# Nanobody mutations against DNA-damage-inducible protein I

The target is DNA-damage-inducible protein I from Enterobacterales.

Target sequence: MHVEVTINKSKKLPKGAVPALAVELDKRLKYRWPDIKTNVKLASSDGLSIRGGTSDDREIIEEILQEIWESADDWFQP

Starting nanobody, numbered sequentially along the chain: EVQLLESGGGLVQPGGSLRLSCAASGFTFSKYWMSWVRQAPGKGPEWVSGIHLKGGWRYYARSVEGRFTISRDNSKNTLYLQMNSLRAEDTAVYYCAKLRENYFPFGLESIDHRGQGTLVTVSS

Computed backbone of the complex, before any changes:
């Protein structure tokens, strides 16, 4: 299963936030799916793309990503 | 009932400054990402800035970076936008926006409530 998060490049996130997000996303998703491949990149729009897996898997990944954003002060200090 | 009440808009000359405020009620303010969105006459809405529920993360549209500063005071349930070095293209109605809990707390699609807006006019 491959998961890609894209962040709209028009948004100016804190310096280092994108690499930190990539680390946190990979860590949390690999806990549940050890063989998962993850990527975070800048693009023309915000997005979550999942290749493989089920609709149940997407729902769980969306909840994990929501938790990542809600806990941002824990894994990244700007 | 969610209520967001913007204030602080007005007429200002280019290069001037304004500070917008947004009084929030009807929800637990400190649990939500907040944003400012603006809409210029005859144009669609444009996302301006966002802030994490604890205020540590702040992020901006490239068009306003370095000129605008978003902040919040969770003890007063208030969101702020300090606008410096204002330009004619900043003329718009500015809206305070509450973002839904979501896996993307960014952009216009994440807004679940916004206020009535406050008009900012930058003109000589």

Every structure and binding outcome below is computed rather than measured.

## Tryptophan in place of Tyr103, glycine in place of Pro105

In the binder's CDR3 loop, Tyr103 lies against target Leu48, Glu62 and Leu65. Its backbone hydrogen-bonds to target Trp69, which binder Pro105 also touches. Once both mutations are made, the binder is predicted to bind more loosely.

The mutant cannot be placed reliably on the target. A bulkier ring or a more flexible loop could be responsible. The starting design remains the running best.

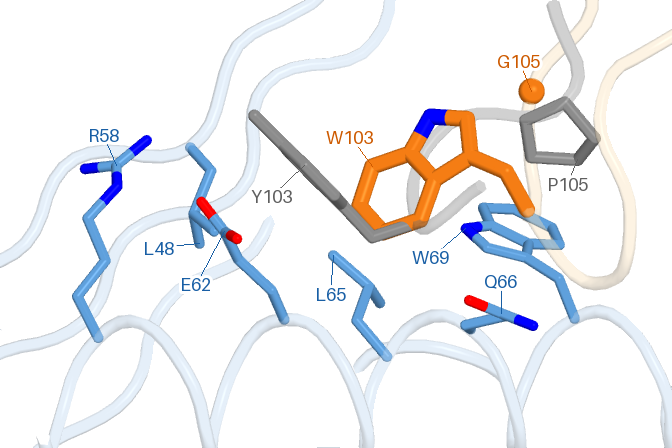
Trp103 and Gly105 (orange) overlay the old side chains (gray) in the earlier pose, near target Leu48, Glu62 and Trp69 (blue). Throughout, dashed lines are the polar contacts of just the one model drawn; the discussion ignores those that don't recur across predictions.

## Phenylalanine in place of Pro105

Binder Pro105 rests its compact ring on target Trp69. Here phenylalanine lowers predicted binding and is discarded.

The new contacts are uncertain. Proline restrains the backbone while taking little room, a combination that neither phenylalanine nor glycine offers and that this loop may need.

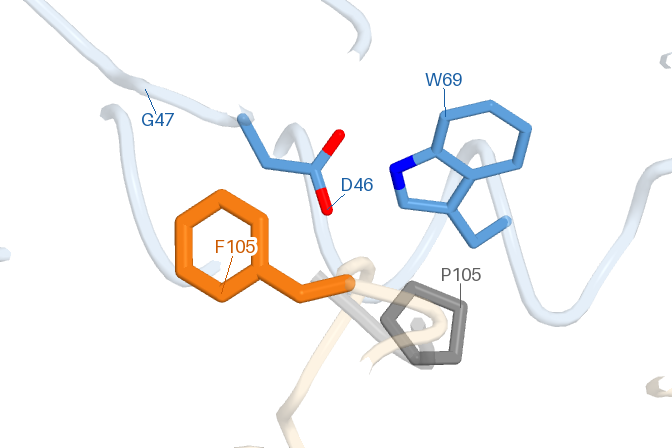
Phenylalanine in place of Pro105, laid onto the earlier pose, near target Asp46, Gly47 and Trp69.

## Tyrosine in place of His52, lysine in place of Gly107

His52, in the binder's CDR2 loop, hydrogen-bonds to the backbone of target Trp69 and Glu70, while Gly107 in CDR3 grazes target Lys11. The pair of mutations probably impairs modelled binding and is dropped.

No dependable structure emerges. Tyrosine may crowd the target helix, or the added lysine may repel target Lys11.

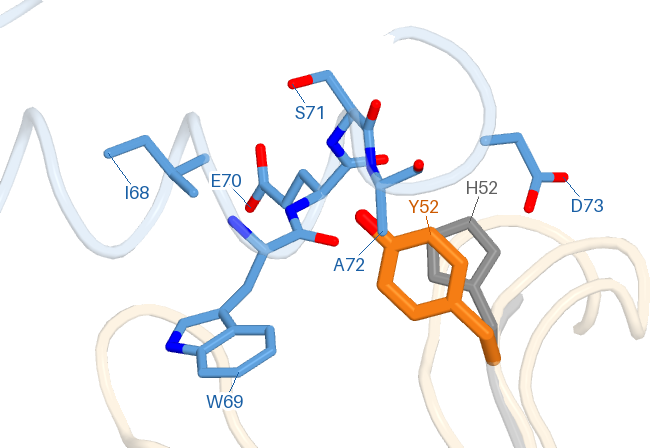
Tyrosine in place of His52, laid onto the earlier pose, near target Trp69, Glu70 and Asp73.

## Proline in place of Arg58, glycine in place of Asn102

Binder Arg58 in CDR2 and Asn102 in CDR3 only brush target Pro14 and Gln66, respectively. Replacing both strengthens predicted binding to the target, and this mutant becomes the running best.

The new residues also make only marginal contact, but binder Trp57 gains a hydrogen bond to the backbone of target Phe76. Proline restricts backbone angles and glycine widens their range, so either may help by settling a loop into a better shape.

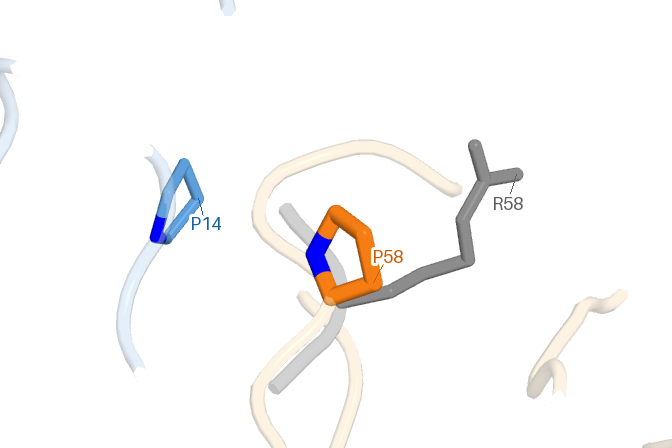
Proline in place of Arg58, beside target Pro14.

## Valine in place of Tyr103, proline in place of Phe104

Binder Tyr103 now touches target Leu48, Glu62, Leu65 and Gln66, while its neighbor Phe104 covers target Val5 and Asp46 through Leu48. With valine and proline here, predicted binding weakens, and the running best stands.

The mutant's position is unresolved. Removing two aromatic rings plausibly sacrifices buried surface, and proline may also distort the loop.

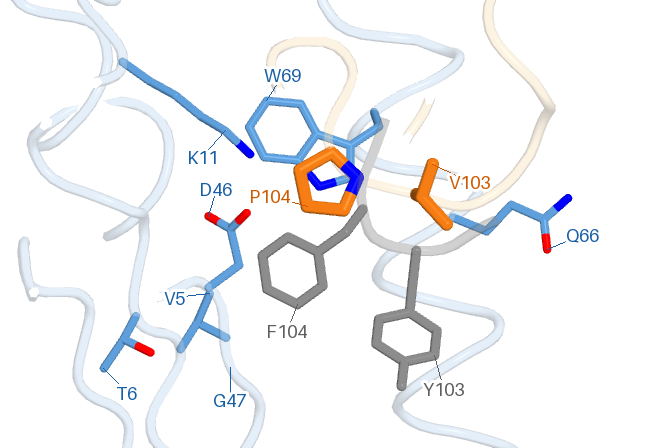
Valine in place of Tyr103 and proline in place of Phe104, near target Val5, Asp46 and Trp69.

## Phenylalanine in place of Trp33, lysine in place of Glu109

Trp33, in the binder's CDR1 loop, leans on target Trp69. Glu109 in CDR3 sits near the similarly charged target Asp46. Once both mutations are made, the binder is expected to bind far more loosely, so neither is kept.

The charge reversal looks sensible on paper, and there is no trustworthy structure to explain the loss. Phenylalanine lacks tryptophan's hydrogen-bond donor, and Glu109 might support its own loop, but the effects cannot be separated.

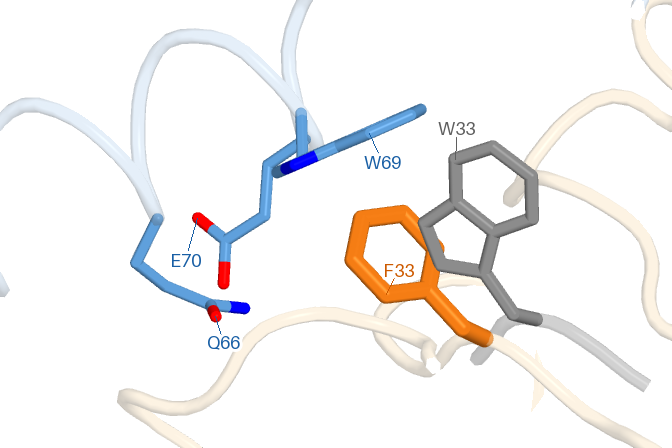
Phenylalanine in place of Trp33, near target Gln66, Trp69 and Glu70.

## Histidine in place of Leu53, leucine in place of Trp57

In the binder's CDR2, Leu53 touches target Glu70. Trp57 spans a nonpolar target patch of Leu13, Pro14, Ala17, Trp69, Ala72, Trp75, Phe76 and Pro78, and hydrogen-bonds to the backbone there. The double mutation probably impairs binding, by a large computed margin, and is rejected.

The prediction settles on no clear arrangement. Leucine may cover the patch poorly compared with a flat ring, although histidine could share the blame.

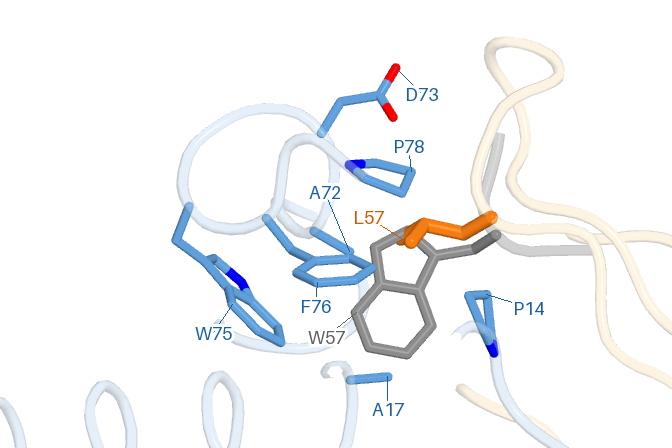
Leucine in place of Trp57, near target Pro14, Ala17, Trp75 and Phe76.

## Phenylalanine in place of Trp57, threonine in place of Tyr59

Binder Trp57 occupies that same patch, and nearby Tyr59 touches target Lys11 and Leu13. Changing both greatly strengthens predicted binding to the target, giving a new running best.

Phe57 retains most of the nonpolar contacts without tryptophan's hydrogen bonds, and Thr59 still reaches target Leu13. Binder His52 gains contact with target Ala72, and the backbone of binder Phe106 bonds to target Lys11, although binder Phe104 leaves target Leu48. The smaller side chains may together let the binder seat more comfortably.

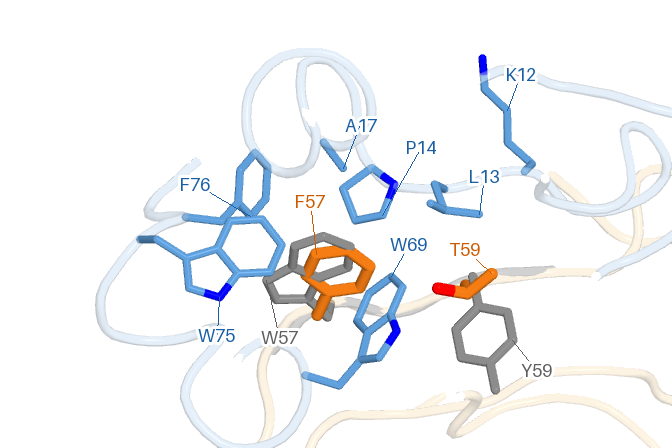
Phenylalanine in place of Trp57 and threonine in place of Tyr59, near target Leu13, Pro14, Trp69 and Phe76.

## Serine in place of His52

Binder His52 now hydrogen-bonds to the backbone of target Glu70 and touches Ala72 and Asp73. With serine, predicted binding improves, and the mutation joins the running best.

Ser52 hydrogen-bonds to target Asp73, as do the backbones of binder Leu53 and Lys54, although Lys54 loses its salt bridge to that residue. Binder Trp33 gains a bond to the backbone of target Trp69. Serine's small size likely lets CDR2 close around the aspartate, whose carboxylate readily accepts hydrogen bonds from hydroxyl and backbone NH groups.

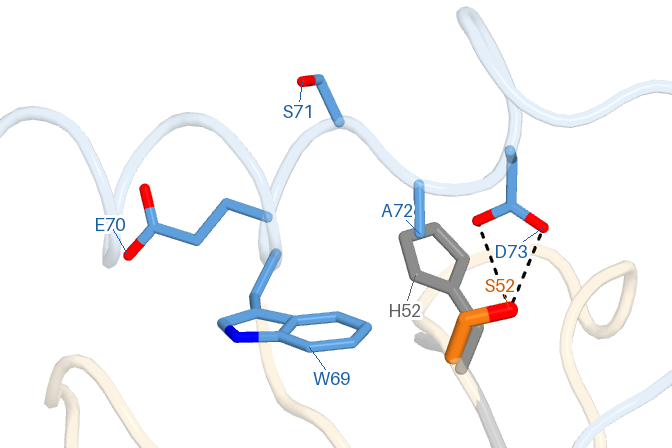
Serine in place of His52, near target Glu70, Ala72 and Asp73.

## Aspartate in place of Phe57

Binder Phe57 nestles among target Leu13, Pro14, Ala17, Trp69, Ala72, Trp75 and Phe76. Here aspartate sharply lowers predicted binding, so phenylalanine stays.

No reliable contacts can be assigned. Aspartate presumably leaves the nonpolar patch unfilled, and burying its charge would mean a costly loss of surrounding water.

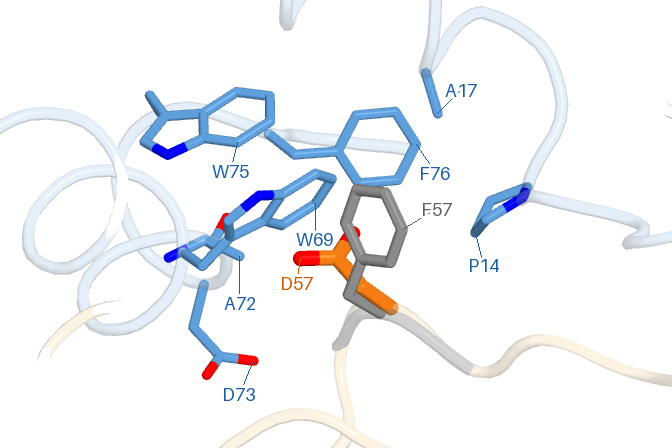
Aspartate in place of Phe57, laid onto the earlier pose, near target Pro14, Trp69, Trp75 and Phe76.

## Valine in place of Glu101, tyrosine in place of Gly107

In the binder's CDR3, Glu101 lies near the like charge of target Glu70, and Gly107 skims target Lys11. These mutations probably impair modelled binding and are not carried forward.

The Val101 backbone bonds to target Gln66, and Tyr107 meets target Asp46. Other contacts disappear, including the bond from binder Phe106 to target Lys11. Both mutants that replace Gly107 fare worse, suggesting that a large side chain disturbs the loop there, though neither isolates the effect.

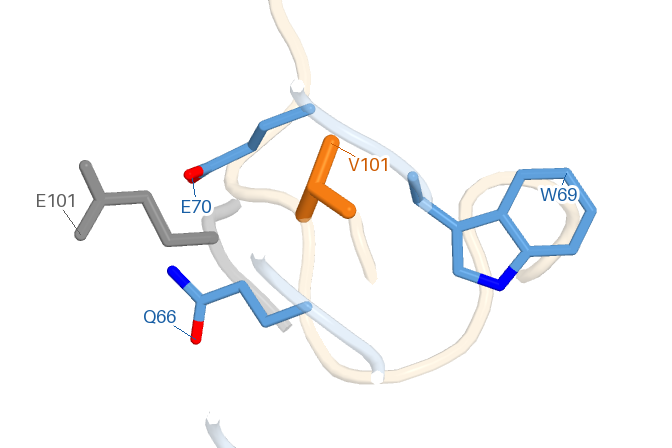
Valine in place of Glu101, near target Gln66, Trp69 and Glu70.

## Asparagine in place of Phe104

In the running best, binder Phe104 rests only on target Asp46. Once asparagine is introduced, the binder is predicted to bind about as before, and the running best is retained.

Asn104 scarcely reaches that aspartate, and binder Tyr103 loses contact with target Gln66. The ring at 104 apparently contributes little in this design.

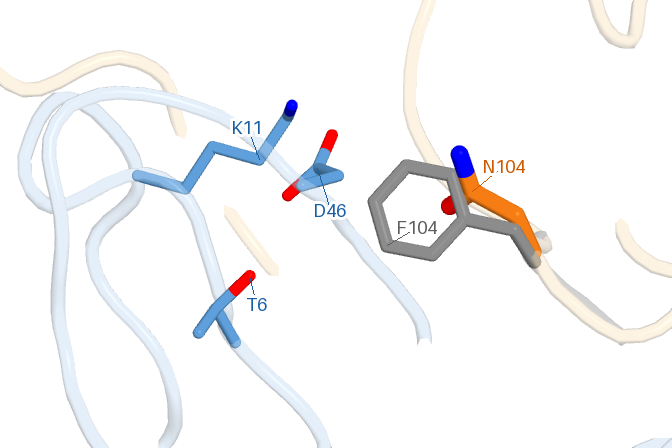
Asparagine in place of Phe104, near target Thr6, Lys11 and Asp46.

## Arginine in place of Glu101, histidine in place of Phe104

Binder Glu101 is close to target Glu70, and binder Phe104 touches target Asp46. Here the two mutations keep predicted binding steady, and neither is adopted.

Arg101 forms a salt bridge with target Glu70 and lies against Gln66, while His104 makes only glancing contacts. The bond from binder Phe106 to target Lys11 is lost. Gains and losses may cancel, or the bridge may be worth little in competition with water.

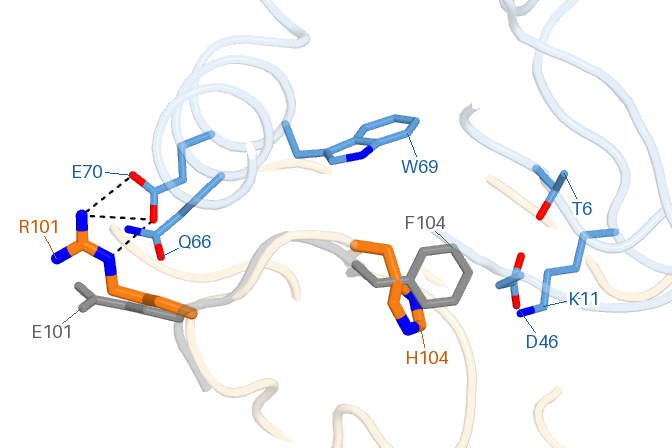
Arginine in place of Glu101 and histidine in place of Phe104, near target Asp46, Gln66 and Glu70.

## Tyrosine in place of Trp33, tyrosine in place of Thr59

Binder Trp33 touches target Trp69 and bonds to its backbone, while binder Thr59 contacts target Leu13. The two tyrosines probably make no difference to modelled binding, so the running best is unchanged.

Tyr33 preserves both interactions, as an aromatic ring bearing a hydrogen-bond donor can, and Tyr59 still meets target Leu13. Restoring Tyr59 without a net cost hints that Phe57 drove the earlier large gain, although the accompanying mutation prevents certainty.

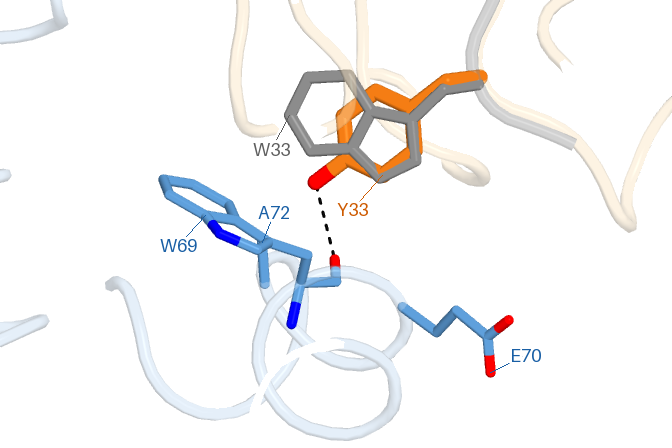
Tyrosine in place of Trp33, near target Trp69, Glu70 and Ala72.

## Asparagine in place of Lys54

Binder Lys54 touches target Asp73 and offers it a backbone hydrogen bond. Asparagine leaves predicted binding to the target essentially unchanged and is not retained.

Asn54 keeps both interactions, though neighboring Gly55 loses its bond to the aspartate. Position 54 seems to act mainly through its backbone, with no need for a positive charge.

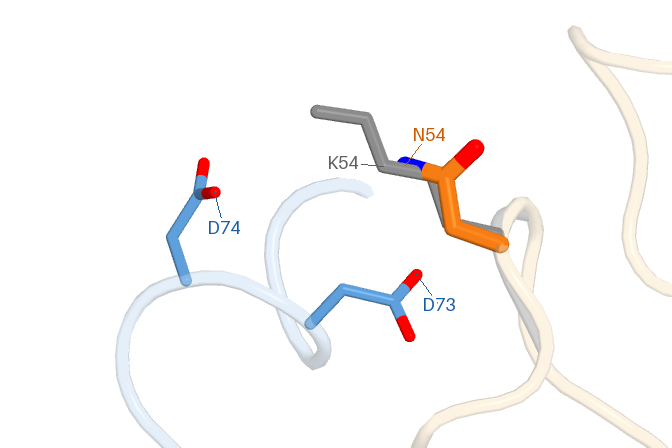
Asparagine in place of Lys54, near target Asp73 and Asp74.

## Alanine in place of Glu101

Binder Glu101 holds a negative charge close to target Glu70. With alanine, predicted binding holds steady, and the running best stays.

Ala101 just brushes target Gln66 and Glu70. Since removing the charge brings no clear benefit, any repulsion is probably weak, which also fits the arginine mutant.

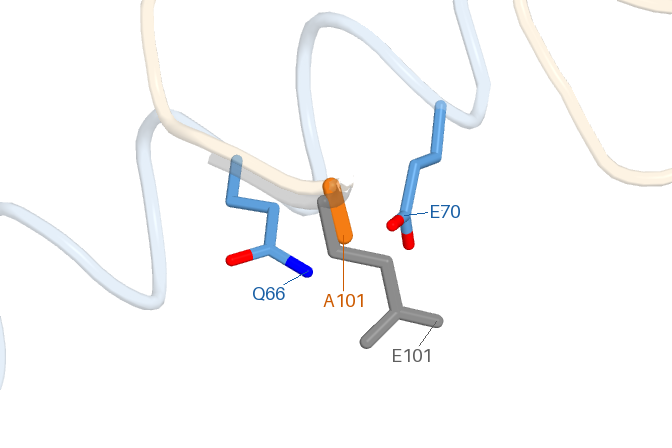
Alanine in place of Glu101, near target Gln66 and Glu70.

## Methionine in place of Trp33, arginine in place of Ser52

Binder Trp33 and Ser52 hydrogen-bond to the backbone of target Trp69 and to target Asp73, respectively. Once both are replaced, the binder is predicted to bind far more loosely, and the mutant is set aside.

Its binding geometry is uncertain. Methionine supplies neither ring nor donor, and arginine, despite a charge that complements aspartate, may be too long for the space. Either could account for the loss.

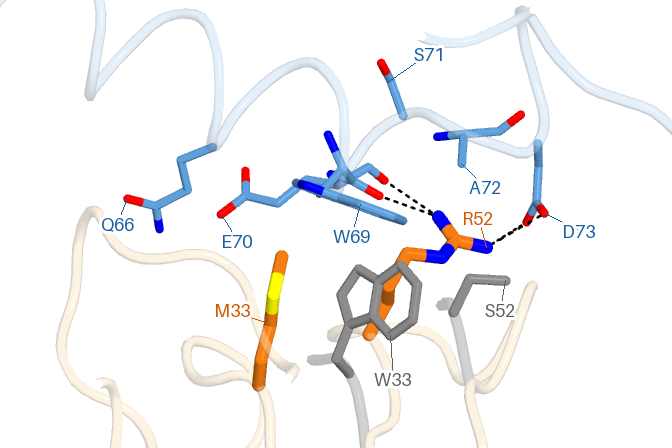
Methionine in place of Trp33 and arginine in place of Ser52, near target Trp69, Glu70 and Asp73.

## Isoleucine in place of Phe104

Binder Phe104 lays its ring against target Asp46. Here isoleucine keeps predicted binding steady without displacing the running best.

Ile104 maintains that contact. Tolerance of both polar and aliphatic residues suggests that this position demands no particular chemistry.

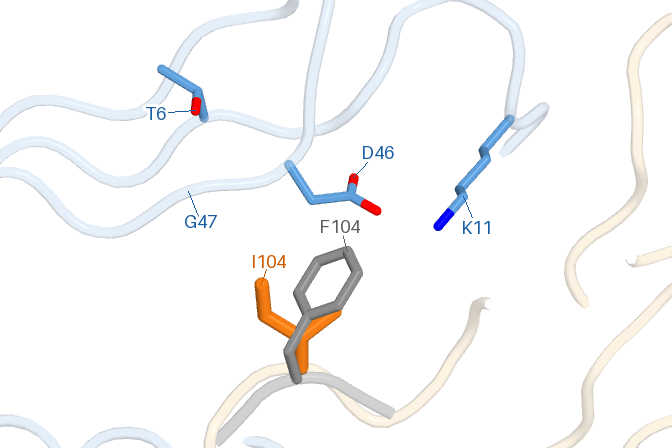
Isoleucine in place of Phe104, near target Thr6, Lys11 and Asp46.

## Proline in place of Phe57, asparagine in place of Glu101

Binder Phe57 fills the target's nonpolar patch, while binder Glu101 neighbors target Glu70. The two mutations probably impair binding, severely so in the prediction, and are discarded.

No convincing complex is obtained. Because position 101 tolerates alanine, the likelier cause is proline, which removes the aromatic ring and constrains the CDR2 backbone.

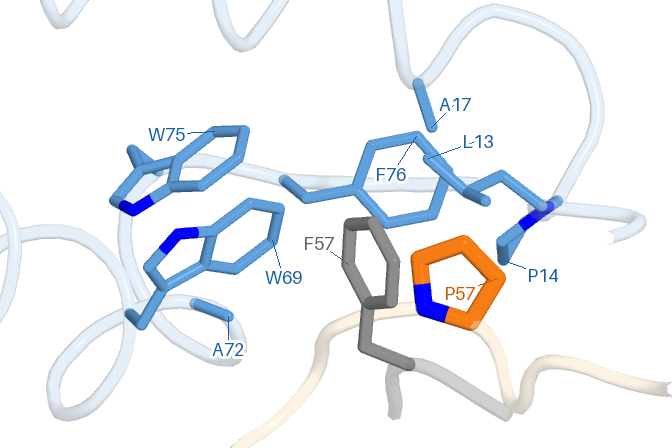
Proline in place of Phe57, laid onto the earlier pose, near target Leu13, Pro14, Trp69 and Phe76.

## What this target wants from a binder

The best design in the series carries Ser52, Phe57, Pro58, Thr59 and Gly102. It ranks far above the start in predicted binding, and its interface is modelled with confidence.

Final sequence: EVQLLESGGGLVQPGGSLRLSCAASGFTFSKYWMSWVRQAPGKGPEWVSGISLKGGFPTYARSVEGRFTISRDNSKNTLYLQMNSLRAEDTAVYYCAKLREGYFPFGLESIDHRGQGTLVTVSS

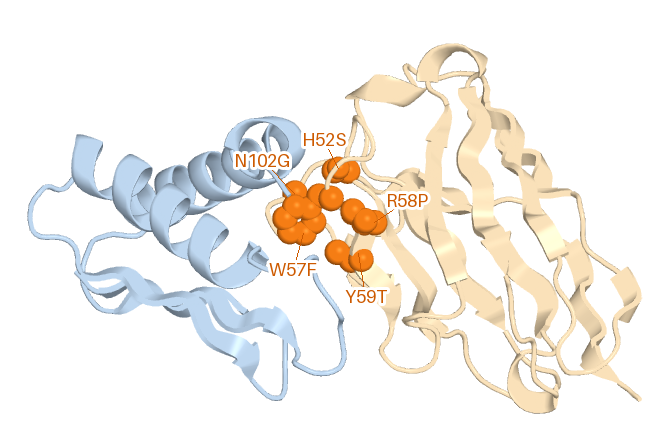
The final complex, with the target pale blue, the binder pale orange and side chains that differ from the start as orange spheres.

The predictions favor an aromatic ring at binder position 57, apparently best as phenylalanine, on the target's nonpolar patch around Pro14, Trp69 and Phe76. At binder position 52 they favor a small hydrogen-bonding residue, serine, which joins the backbone of residues 53 to 56 in holding target Asp73.

Around target Trp69, the favored binders keep tryptophan or tyrosine at 33, together with Tyr103 and Pro105. Binder Pro58 and Gly102 are favored as a pair, perhaps for loop shape. Binder Phe106 and framework residues Trp47, Tyr60, Arg62 and Glu65 engage the target loop from Lys9 to Lys12, but their preferences are untested.

Binder positions 54, 101 and 104 accept some substitutions with little predicted change. The predictions argue against aspartate at 57 and phenylalanine at 105. Less directly, through paired mutations, they also discourage other nonaromatic residues at 57, bulky residues at 52 or 107, and loss of the hydrogen-bonding ring at 33.